Side-chain swaps in a nanobody against a coral crystallin protein

The surface covered by this nanobody consisted mostly of loops, with exposed prolines and aromatic rings among polar side chains, along with a few strand and helix residues. It belonged to a beta/gamma crystallin 'Greek key' domain-containing protein from Acroporidae. All structures and binding effects described here came from computer prediction, and none was measured in a laboratory.

Target sequence: MSLILHDTRGASKDFQDSVTDLRSIATFVKASVREGTWIFYKFKDFNNTTNNKQTWRKVVKPGKDEVDISDFNGSVFLLPQKSEGIVLFQHAHYGGPSRYYNDHCDDVNPDFPHETLAGASSAIIFGGTFEVFTEVAGGGESSTLTESEYPTPEAMKVVTHKIRSIRKTR

Starting nanobody: QLQLVESGGGLVQAGGSMRLSCAASRNIDPYVMGWHRQAPGKQRELVAKIAFDNTYYADSVKGRFTISRDNTKNTVYLQMNSLKVEDTAVYYCAAEDLLGLKPYWGQGTQVTVSS

Co-folded model of the target and the binder:
């Protein structure tokens, strides 16, 4: 039992994985996280939009206290429970489609279905060291990322461009 | 365990249209759904993917094929228009979890485009 959500009537429901549309189930207002790292989003589909804001998502780790999610009850994403790897997200602030990697990738774009957008705009690294690149096959601008949360291209130290390829260096 | 069953394939004349369906055994909302195809003697290639409202198409089918989903029926569709002989292949439905870690495949449906 990894996540317990409580609705406006005080009823609870258990979750073991990500949910793309919480409001189709109930209006949840409180969360108890027992295991894993969960990202709560204001809107359904993990805030699948290009204009995401920090105030539209809330990262919650295990703890003893209930957490207020009244403003983040659209969807919830469970991060991989792995000691190493990177998750790339198509949009800033961990929004939209995502993909886990623990190895080299010459082109991430087939993993992010979108007709007009290319690459990834945010990342979370659980362990290991990754080099990220703004062009395929190690091209363009690069940055070396270690274990941390990188909510924007600026946080990844790549100016205005999206991540198109990655290399695991450690 | 997610199971995928394709239907709608068959024989069609060049220039014609065909719609493939992929019925899933459970809710498809949390999956990235897609269609791949494999012609005789060739490698399996991605045709289209859909996640939420986002779609992706291989260049060879862009403008002719449309992927869509109906979450209430747990079904994904591939509408194929202006079919060409080179579209002849076995078409496979695919599902990946949101992280791309556990791919599921259907058994495939034959599409044959005759001149």
């Amino acid at each position: 039992m990894s996540l317990i959500l409580h609705d406006t009537r005080g009823a609870s429901k258990d979750f073991q994985d990500s949910v793309t549309d919480l409001r189709s189930i109930a209006t949840f207002v409180k969360a108890s996280v027992r295991e894993g790292t969960w990202i709560f989003y204001k809107f359904k589909d993990f805030n699948n939009t290009t204009n995401n804001k920090q105030t539209w998502r809330k990262v919650v780790k295990p703890g003893k206290d209930e957490v207020d999610i009244s403003d983040f009850n659209g969807s919830v994403f469970l991060l991989p429970q792995k000691s190493e790897g990177i998750v790339l997200f198509q949009h800033a602030h961990y929004g939209g489609p995502s993909r886990y990697y623990n190895d080299h990738c010459d082109d991430v774009n087939p993993d992010f279905p979108h007709e007009t957008l290319a690459g990834a705009s945010s990342a979370i690294i659980f362990g290991g060291t990754f080099e990220v690149f703004t062009e395929v096959a190690g091209g363009g601008e690069s940055s070396t990322l270690t274990e941390s949360e990188y909510p924007t291209p600026e946080a990844m130290k790549v100016v205005t461009h999206k991540i198109r390829s990655i290399r695991k260096t450690r | 365990q997610l199971q995928l069953v394709e239907s709608g394939g068959g024989l069609v004349q060049a220039g014609g249209s065909m719609r493939l369906s992929c019925a899933a055994s459970r809710n498809i909302d949390p999956y990235v759904m897609g269609w791949h195809r494999q012609a005789p003697g060739k490698q399996r290639e991605l045709v289209a993917k859909i996640a939420f409202d986002n779609t992706y198409y291989a260049d060879s089918v862009k403008g002719r094929f449309t992927i869509s989903r109906d979450n209430t029926k747990n079904t994904v569709y591939l509408q194929m228009n202006s079919l060409k002989v080179e579209d002849t292949a076995v078409y496979y439905c695919a599902a990946e979890d949101l992280l791309g870690l556990k791919p599921y495949w259907g058994q495939g449906t034959q599409v044959t485009v005759s001149s």

Residues are numbered sequentially along each chain, without an antibody numbering scheme. Each mutant was made from the working design, meaning the best sequence up to that point, and was compared with it.

The first swap, L99D, fell in the binder's CDR3. Leu99 lay against the target's Phe77, Pro80 and Tyr100, and its backbone formed hydrogen bonds with target Arg99 and Tyr100. The swap was predicted to strongly disfavor binding, and the mutant could not be placed reliably on the target. Aspartate probably suited this ring-lined patch poorly, since burying a charge means giving up its surrounding water.

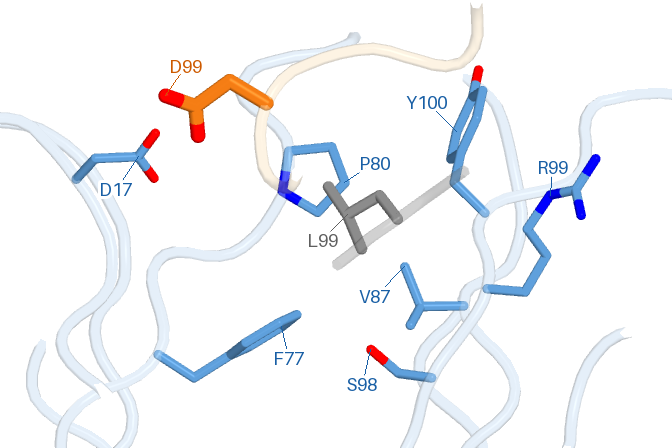
L99D laid onto the earlier pose, with the old side chain gray, the new one orange, and target residues including Phe77, Pro80 and Tyr100 blue. Each close-up shows one of several predicted models, with close polar atoms joined by dashes; the description keeps to bonds found in a majority of the models.

A51I enlarged a CDR2 alanine that touched the target's Pro113. Predicted affinity improved over the working design. Ile51 kept that contact and also reached target Pro97, so the larger nonpolar side chain probably filled space between the loop prolines that a methyl group had left open. A51I was carried forward.

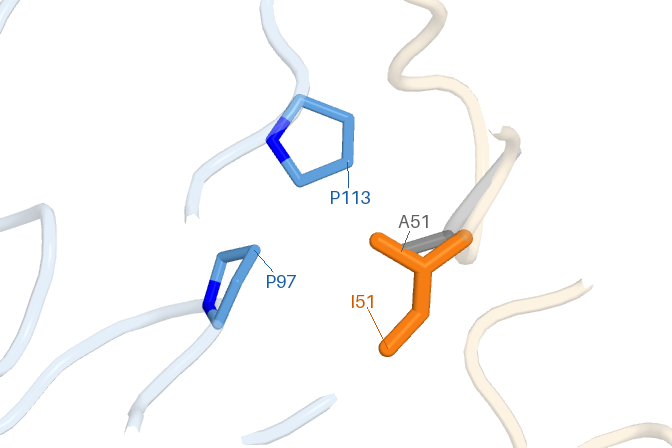
A51I beside the target's Pro97 and Pro113.

L98I altered a CDR3 leucine that rested on the target's Phe46 and Phe77. By the prediction, it probably made little difference to binding. Isoleucine met the same rings, suggesting that the position of the side chain's branch mattered little here. The working design kept Leu98.

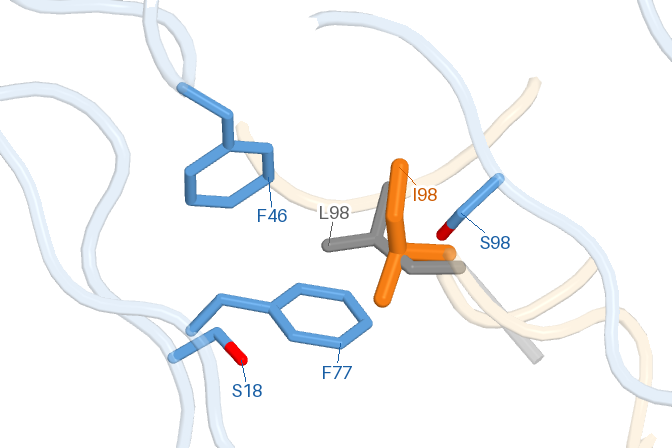
L98I with target residues Ser18, Phe46, Phe77 and Ser98.

N54T replaced a CDR2 asparagine that hydrogen-bonded to the target's Asn48, Gln90 and Pro113 backbone while leaning on Pro113 and His114. The result was a much worse predicted binder. Thr54 retained only the bond to Asn48 and the contact with His114, and the binder's neighboring Thr55 lost its backbone hydrogen bond to His114. Threonine's short arm and single hydroxyl apparently could not link partners as the amide had.

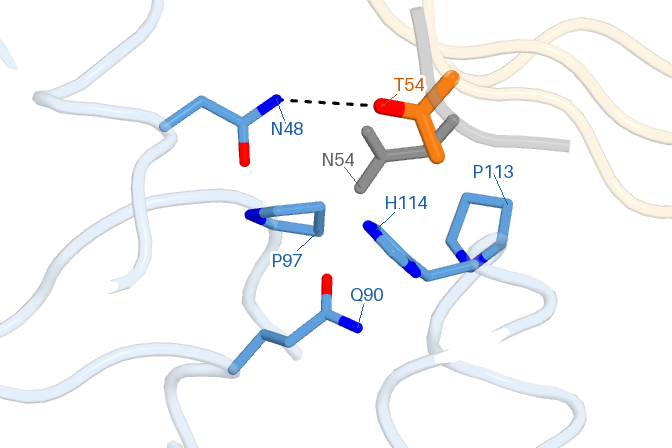
N54T among the target's Asn48, Gln90, Pro113 and His114.

F52Y added a hydroxyl to a CDR2 ring nestled among the target's Thr20, Asp45, Phe46, Asn48 and Pro97. The binder bearing it underperformed the working design in the prediction. Tyr52 lost touch with Thr20, kept the other contacts and gained no hydrogen bond to the target. The hydroxyl may therefore have added bulk and polarity with nothing in return.

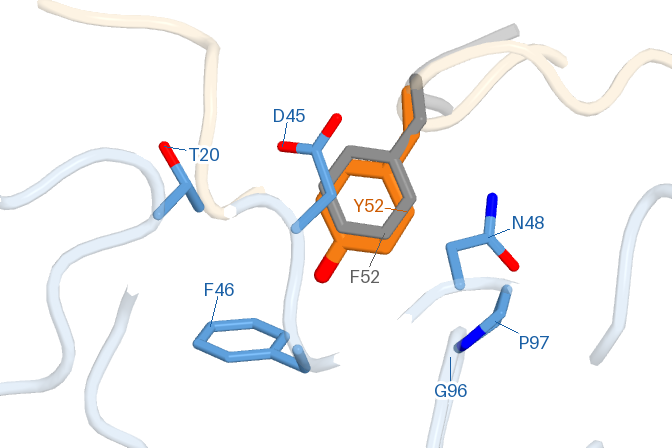
F52Y with the target's Thr20, Asp45, Phe46, Asn48 and Pro97.

I51K put lysine where the binder's Ile51 spanned target Pro97 and Pro113. The predicted call was sharply reduced binding, with no dependable bound arrangement. Proline rings offer nothing to balance a positive charge, which probably made lysine a poor neighbor for them.

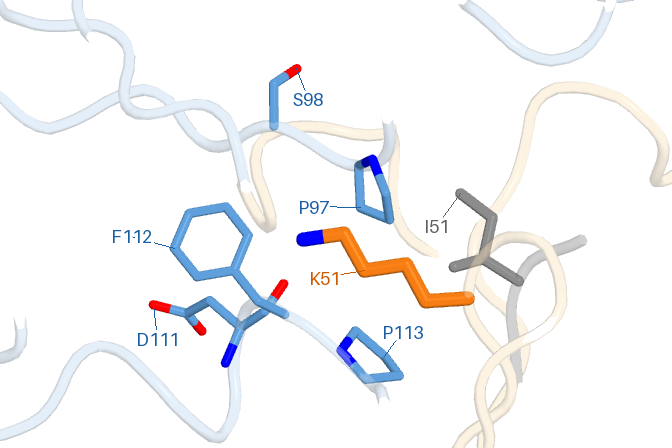
I51K laid onto the earlier pose, near target Pro97, Asp111 and Pro113.

I51R placed arginine at the same binder position, again replacing the isoleucine between the target prolines. This swap was computed to disfavor binding heavily, and the complex was too uncertain to interpret. As with lysine, a long, charged side chain seemed mismatched to a small nonpolar space.

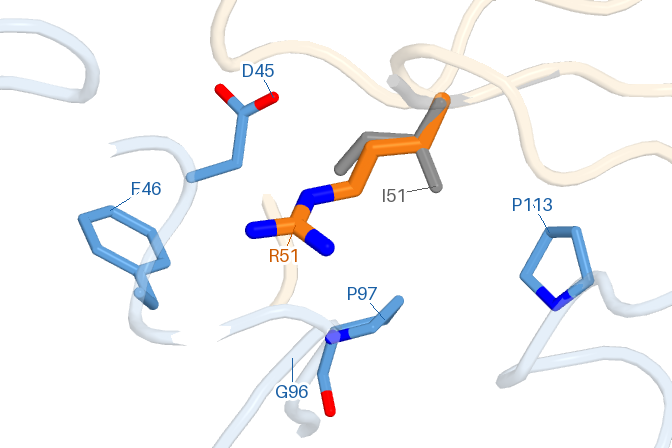
I51R laid onto the earlier pose, near target Asp45, Phe46, Pro97 and Pro113.

F52P exchanged the binder's Phe52, which contacted target Phe46, Pro97 and nearby loop residues, for proline. Predicted affinity declined steeply from the working design, and no trustworthy placement emerged. Proline removed the aromatic surface and restricted the backbone, either of which could have unsettled CDR2.

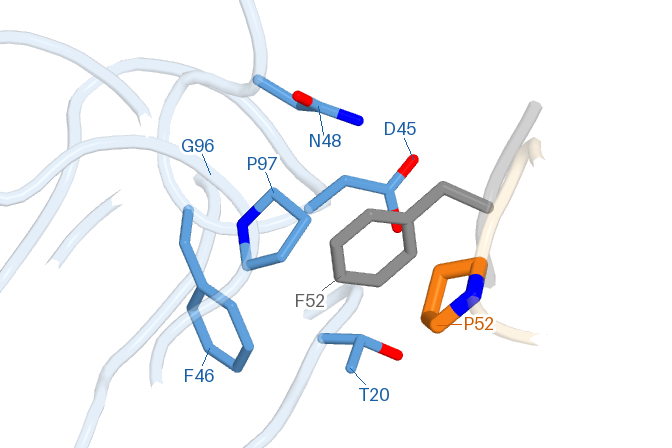
F52P with target residues including Asp45, Phe46, Asn48 and Pro97.

N54F put an aromatic ring in place of the binder amide that bonded to target Asn48, Gln90 and Pro113. According to the model, it probably impaired binding severely, and the nanobody's position was left unresolved. Phenylalanine's side chain cannot form those hydrogen bonds. Together with N54T, this suggested a site that needed polar groups in a particular geometry.

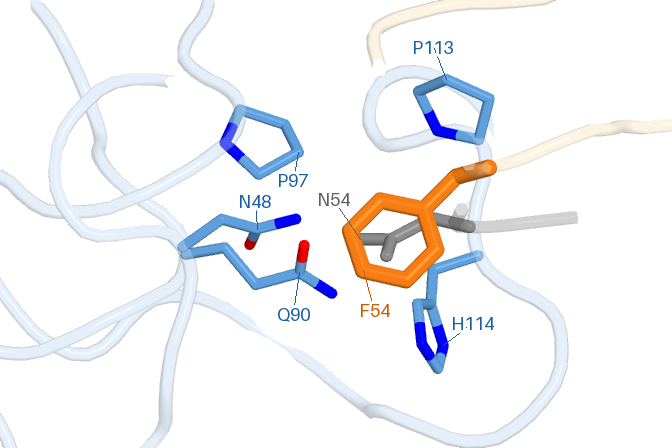
N54F near the target's Asn48, Gln90, Pro113 and His114.

K49V changed a CDR2 lysine that hydrogen-bonded to the backbone of Pro110, in a target helix, and also sat near the target's positively charged Arg99. The prediction was a far worse binder, without a credible bound structure. Any relief from charge repulsion was apparently outweighed by losing the long side chain and its hydrogen bond donor.

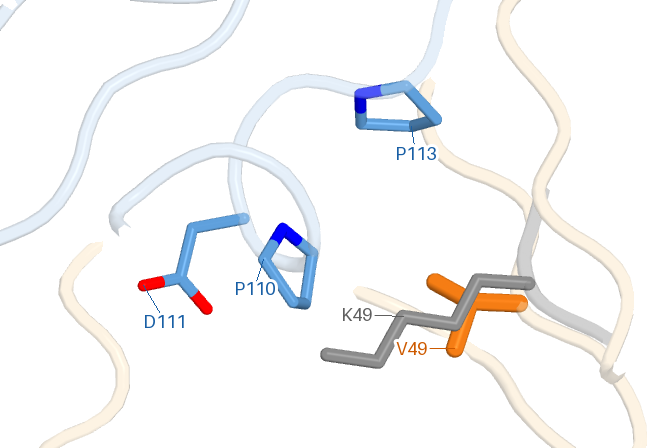
K49V beside target Pro110, Asp111 and Pro113.

P30L replaced a CDR1 proline that only grazed the target's Thr20. The binder bearing this swap was predicted to outperform the working design. Leu30 settled against target Ser18, Thr20 and Phe46, and that broader contact was a likely source of the gain, although freeing the backbone from proline may also have helped.

Other contacts shifted too. The binder's Val32 now met target Pro113, while its Asn54 stopped leaning on that proline, and its Phe52 traded target Thr20 for Gly96. Binder Lys49 was no longer close to target Arg99, but binder Glu96 came near the similarly charged target Asp111. P30L joined A51I in the working design.

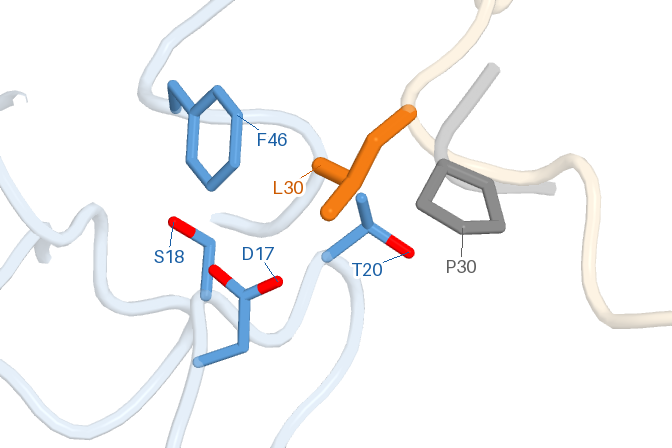
P30L with the target's Asp17, Ser18, Thr20 and Phe46.

Y56I substituted isoleucine for a CDR2 tyrosine lying against target Pro113. The computed verdict was greatly reduced binding, and the model gave no reliable picture of the complex. Flat aromatic rings often stack well on proline, and a branched aliphatic side chain may have been unable to supply that fit.

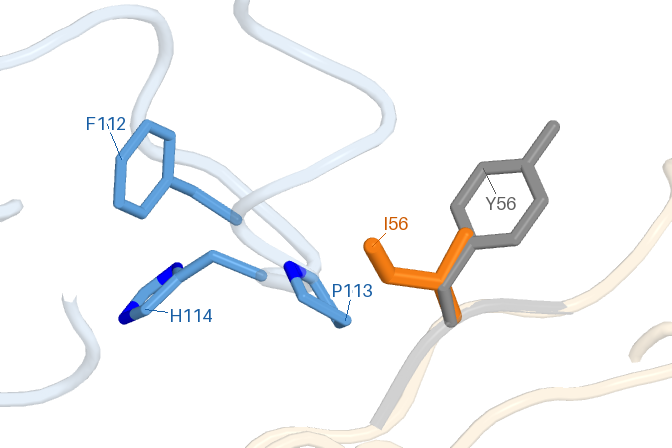
Y56I laid onto the earlier pose, beside target Phe112, Pro113 and His114.

F52L returned to the binder's Phe52, now surrounded by target Asp45, Phe46, Asn48, Gly96 and Pro97. The swap was predicted to disfavor binding. Leucine touched all the same residues, but binder Leu30 lost target Phe46 and binder Val32 lost target Pro113. The binder's Lys49 exchanged its bond to target Pro110 for a salt bridge with Asp111 and again approached Arg99, while binder Tyr56 gained contact with Pro110. Leucine perhaps filled the site less well than a flat ring, letting the interface shift in ways the new contacts did not repay.

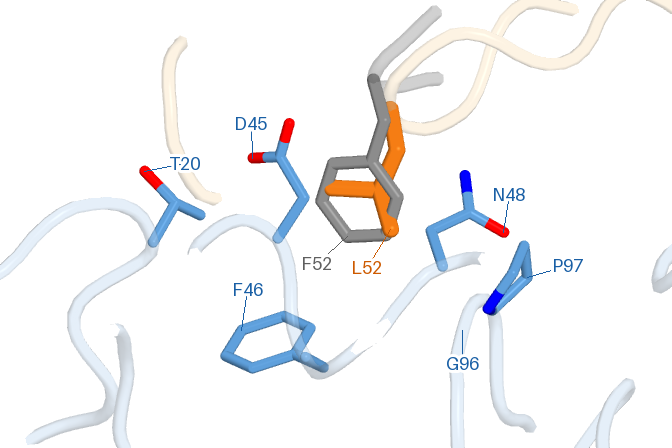
F52L among target Asp45, Phe46, Asn48, Gly96 and Pro97.

K49I replaced the binder's Lys49, which at this stage bonded to the target's Pro110 backbone and lay along Pro113. Expected affinity fell far below that of the working design, and the binding geometry was uncertain. Like valine, isoleucine is branched near the backbone and has no side-chain donor, so lysine's reach and amino group again seemed important.

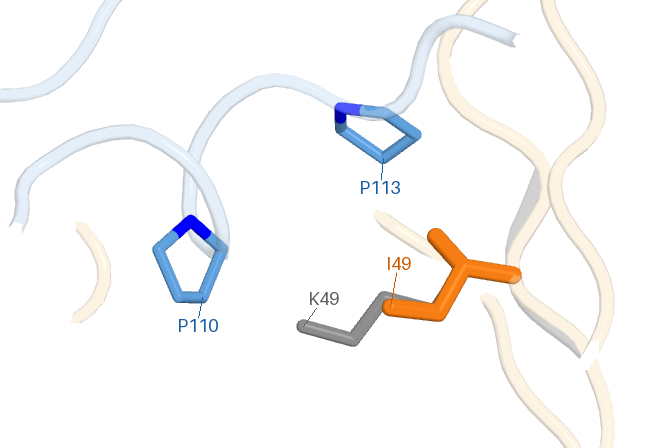
K49I laid onto the earlier pose, next to target Pro110 and Pro113.

F52M put methionine in place of the binder ring seated between the target's Phe46 and Pro97 loops. The prediction indicated that it probably weakened binding a great deal, and there were no dependable contacts to explain why. A flexible chain may have been a poor substitute for a rigid ring, though it was unclear why methionine fared worse than leucine.

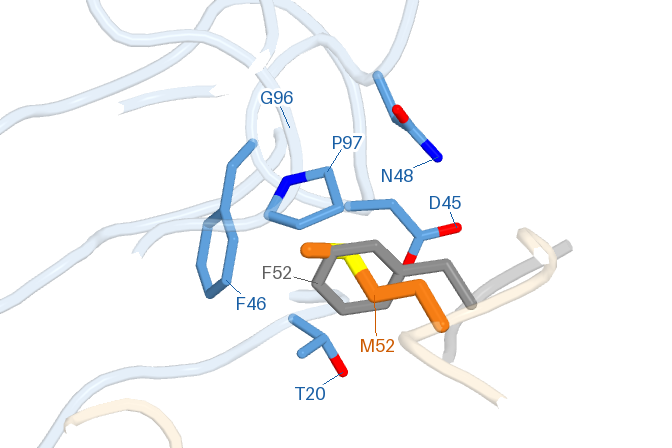
F52M with target residues including Phe46, Asn48, Gly96 and Pro97.

L98F enlarged the binder's Leu98, which in the current model touched target Phe77 and Pro80 and paired its backbone with that of target Tyr100. There was essentially no change in predicted binding. Phe98 preserved all these interactions, consistent with a position that accepted several hydrophobic shapes. Leu98 stayed.

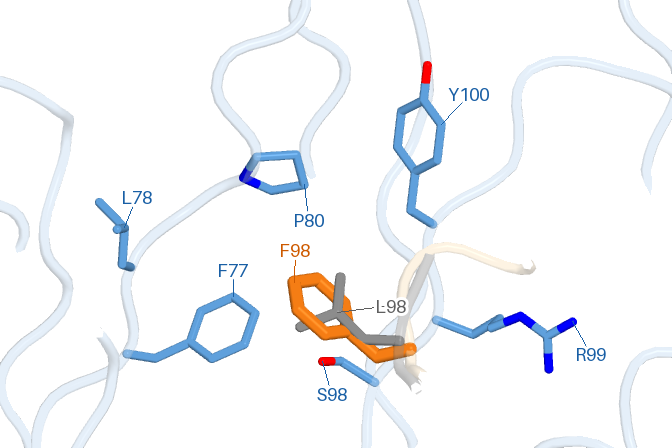
L98F near the target's Phe77, Pro80 and Tyr100.

I51Y introduced tyrosine where the binder's Ile51 contacted target Pro97 and Pro113. The mutant underperformed the working design by a wide predicted margin. Tyr51 touched only Pro97. The binder's Val32 and Lys49 also lost Pro113, and Lys49 lost its bond to target Pro110, although binder Phe52 and Asn54 regained contact with target Thr20 and Pro113, respectively. The ring was probably too bulky for the space and disturbed the packing around it.

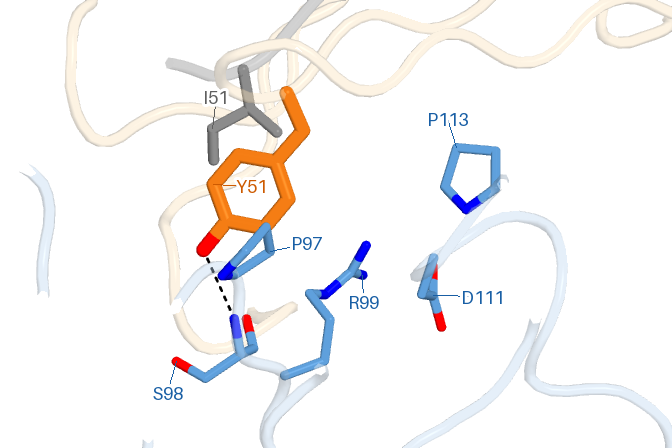
I51Y with target residues including Pro97, Asp111 and Pro113.

The best design overall carried A51I and P30L, and it was predicted to bind far better than the starting nanobody.

Final sequence: QLQLVESGGGLVQAGGSMRLSCAASRNIDLYVMGWHRQAPGKQRELVAKIIFDNTYYADSVKGRFTISRDNTKNTVYLQMNSLKVEDTAVYYCAAEDLLGLKPYWGQGTQVTVSS

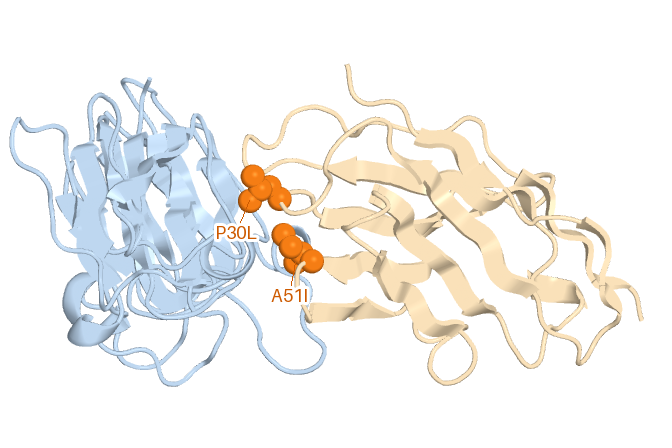
The final complex, with the target pale blue, the binder pale orange and the side chains that differ from the start as orange spheres.

The predictions favored a binder whose CDR2 fitted closely against the target's loops. At binder position 51, that meant a medium-sized nonpolar side chain spanning target Pro97 and Pro113, with isoleucine ahead of alanine and far ahead of lysine, arginine or tyrosine. Phenylalanine was preferred at binder position 52 over every alternative tried, and tyrosine over isoleucine at 56. The binder's polar Lys49 and Asn54 mattered as well, probably for their hydrogen bonds to the target's backbone and, for Asn54, to target Asn48 and Gln90.

Outside CDR2, the predictions favored leucine at binder position 30, reaching target Ser18, Thr20 and Phe46, and leucine over aspartate at 99, beside target Pro80 and Tyr100. Binder position 98 accepted leucine, isoleucine or phenylalanine about equally. The swaps to avoid were those that put charge against the target's nonpolar rings, crowded the space between its prolines, removed the binder's contacting aromatic rings, or traded a well-placed hydrogen-bonding side chain for a hydrophobic one.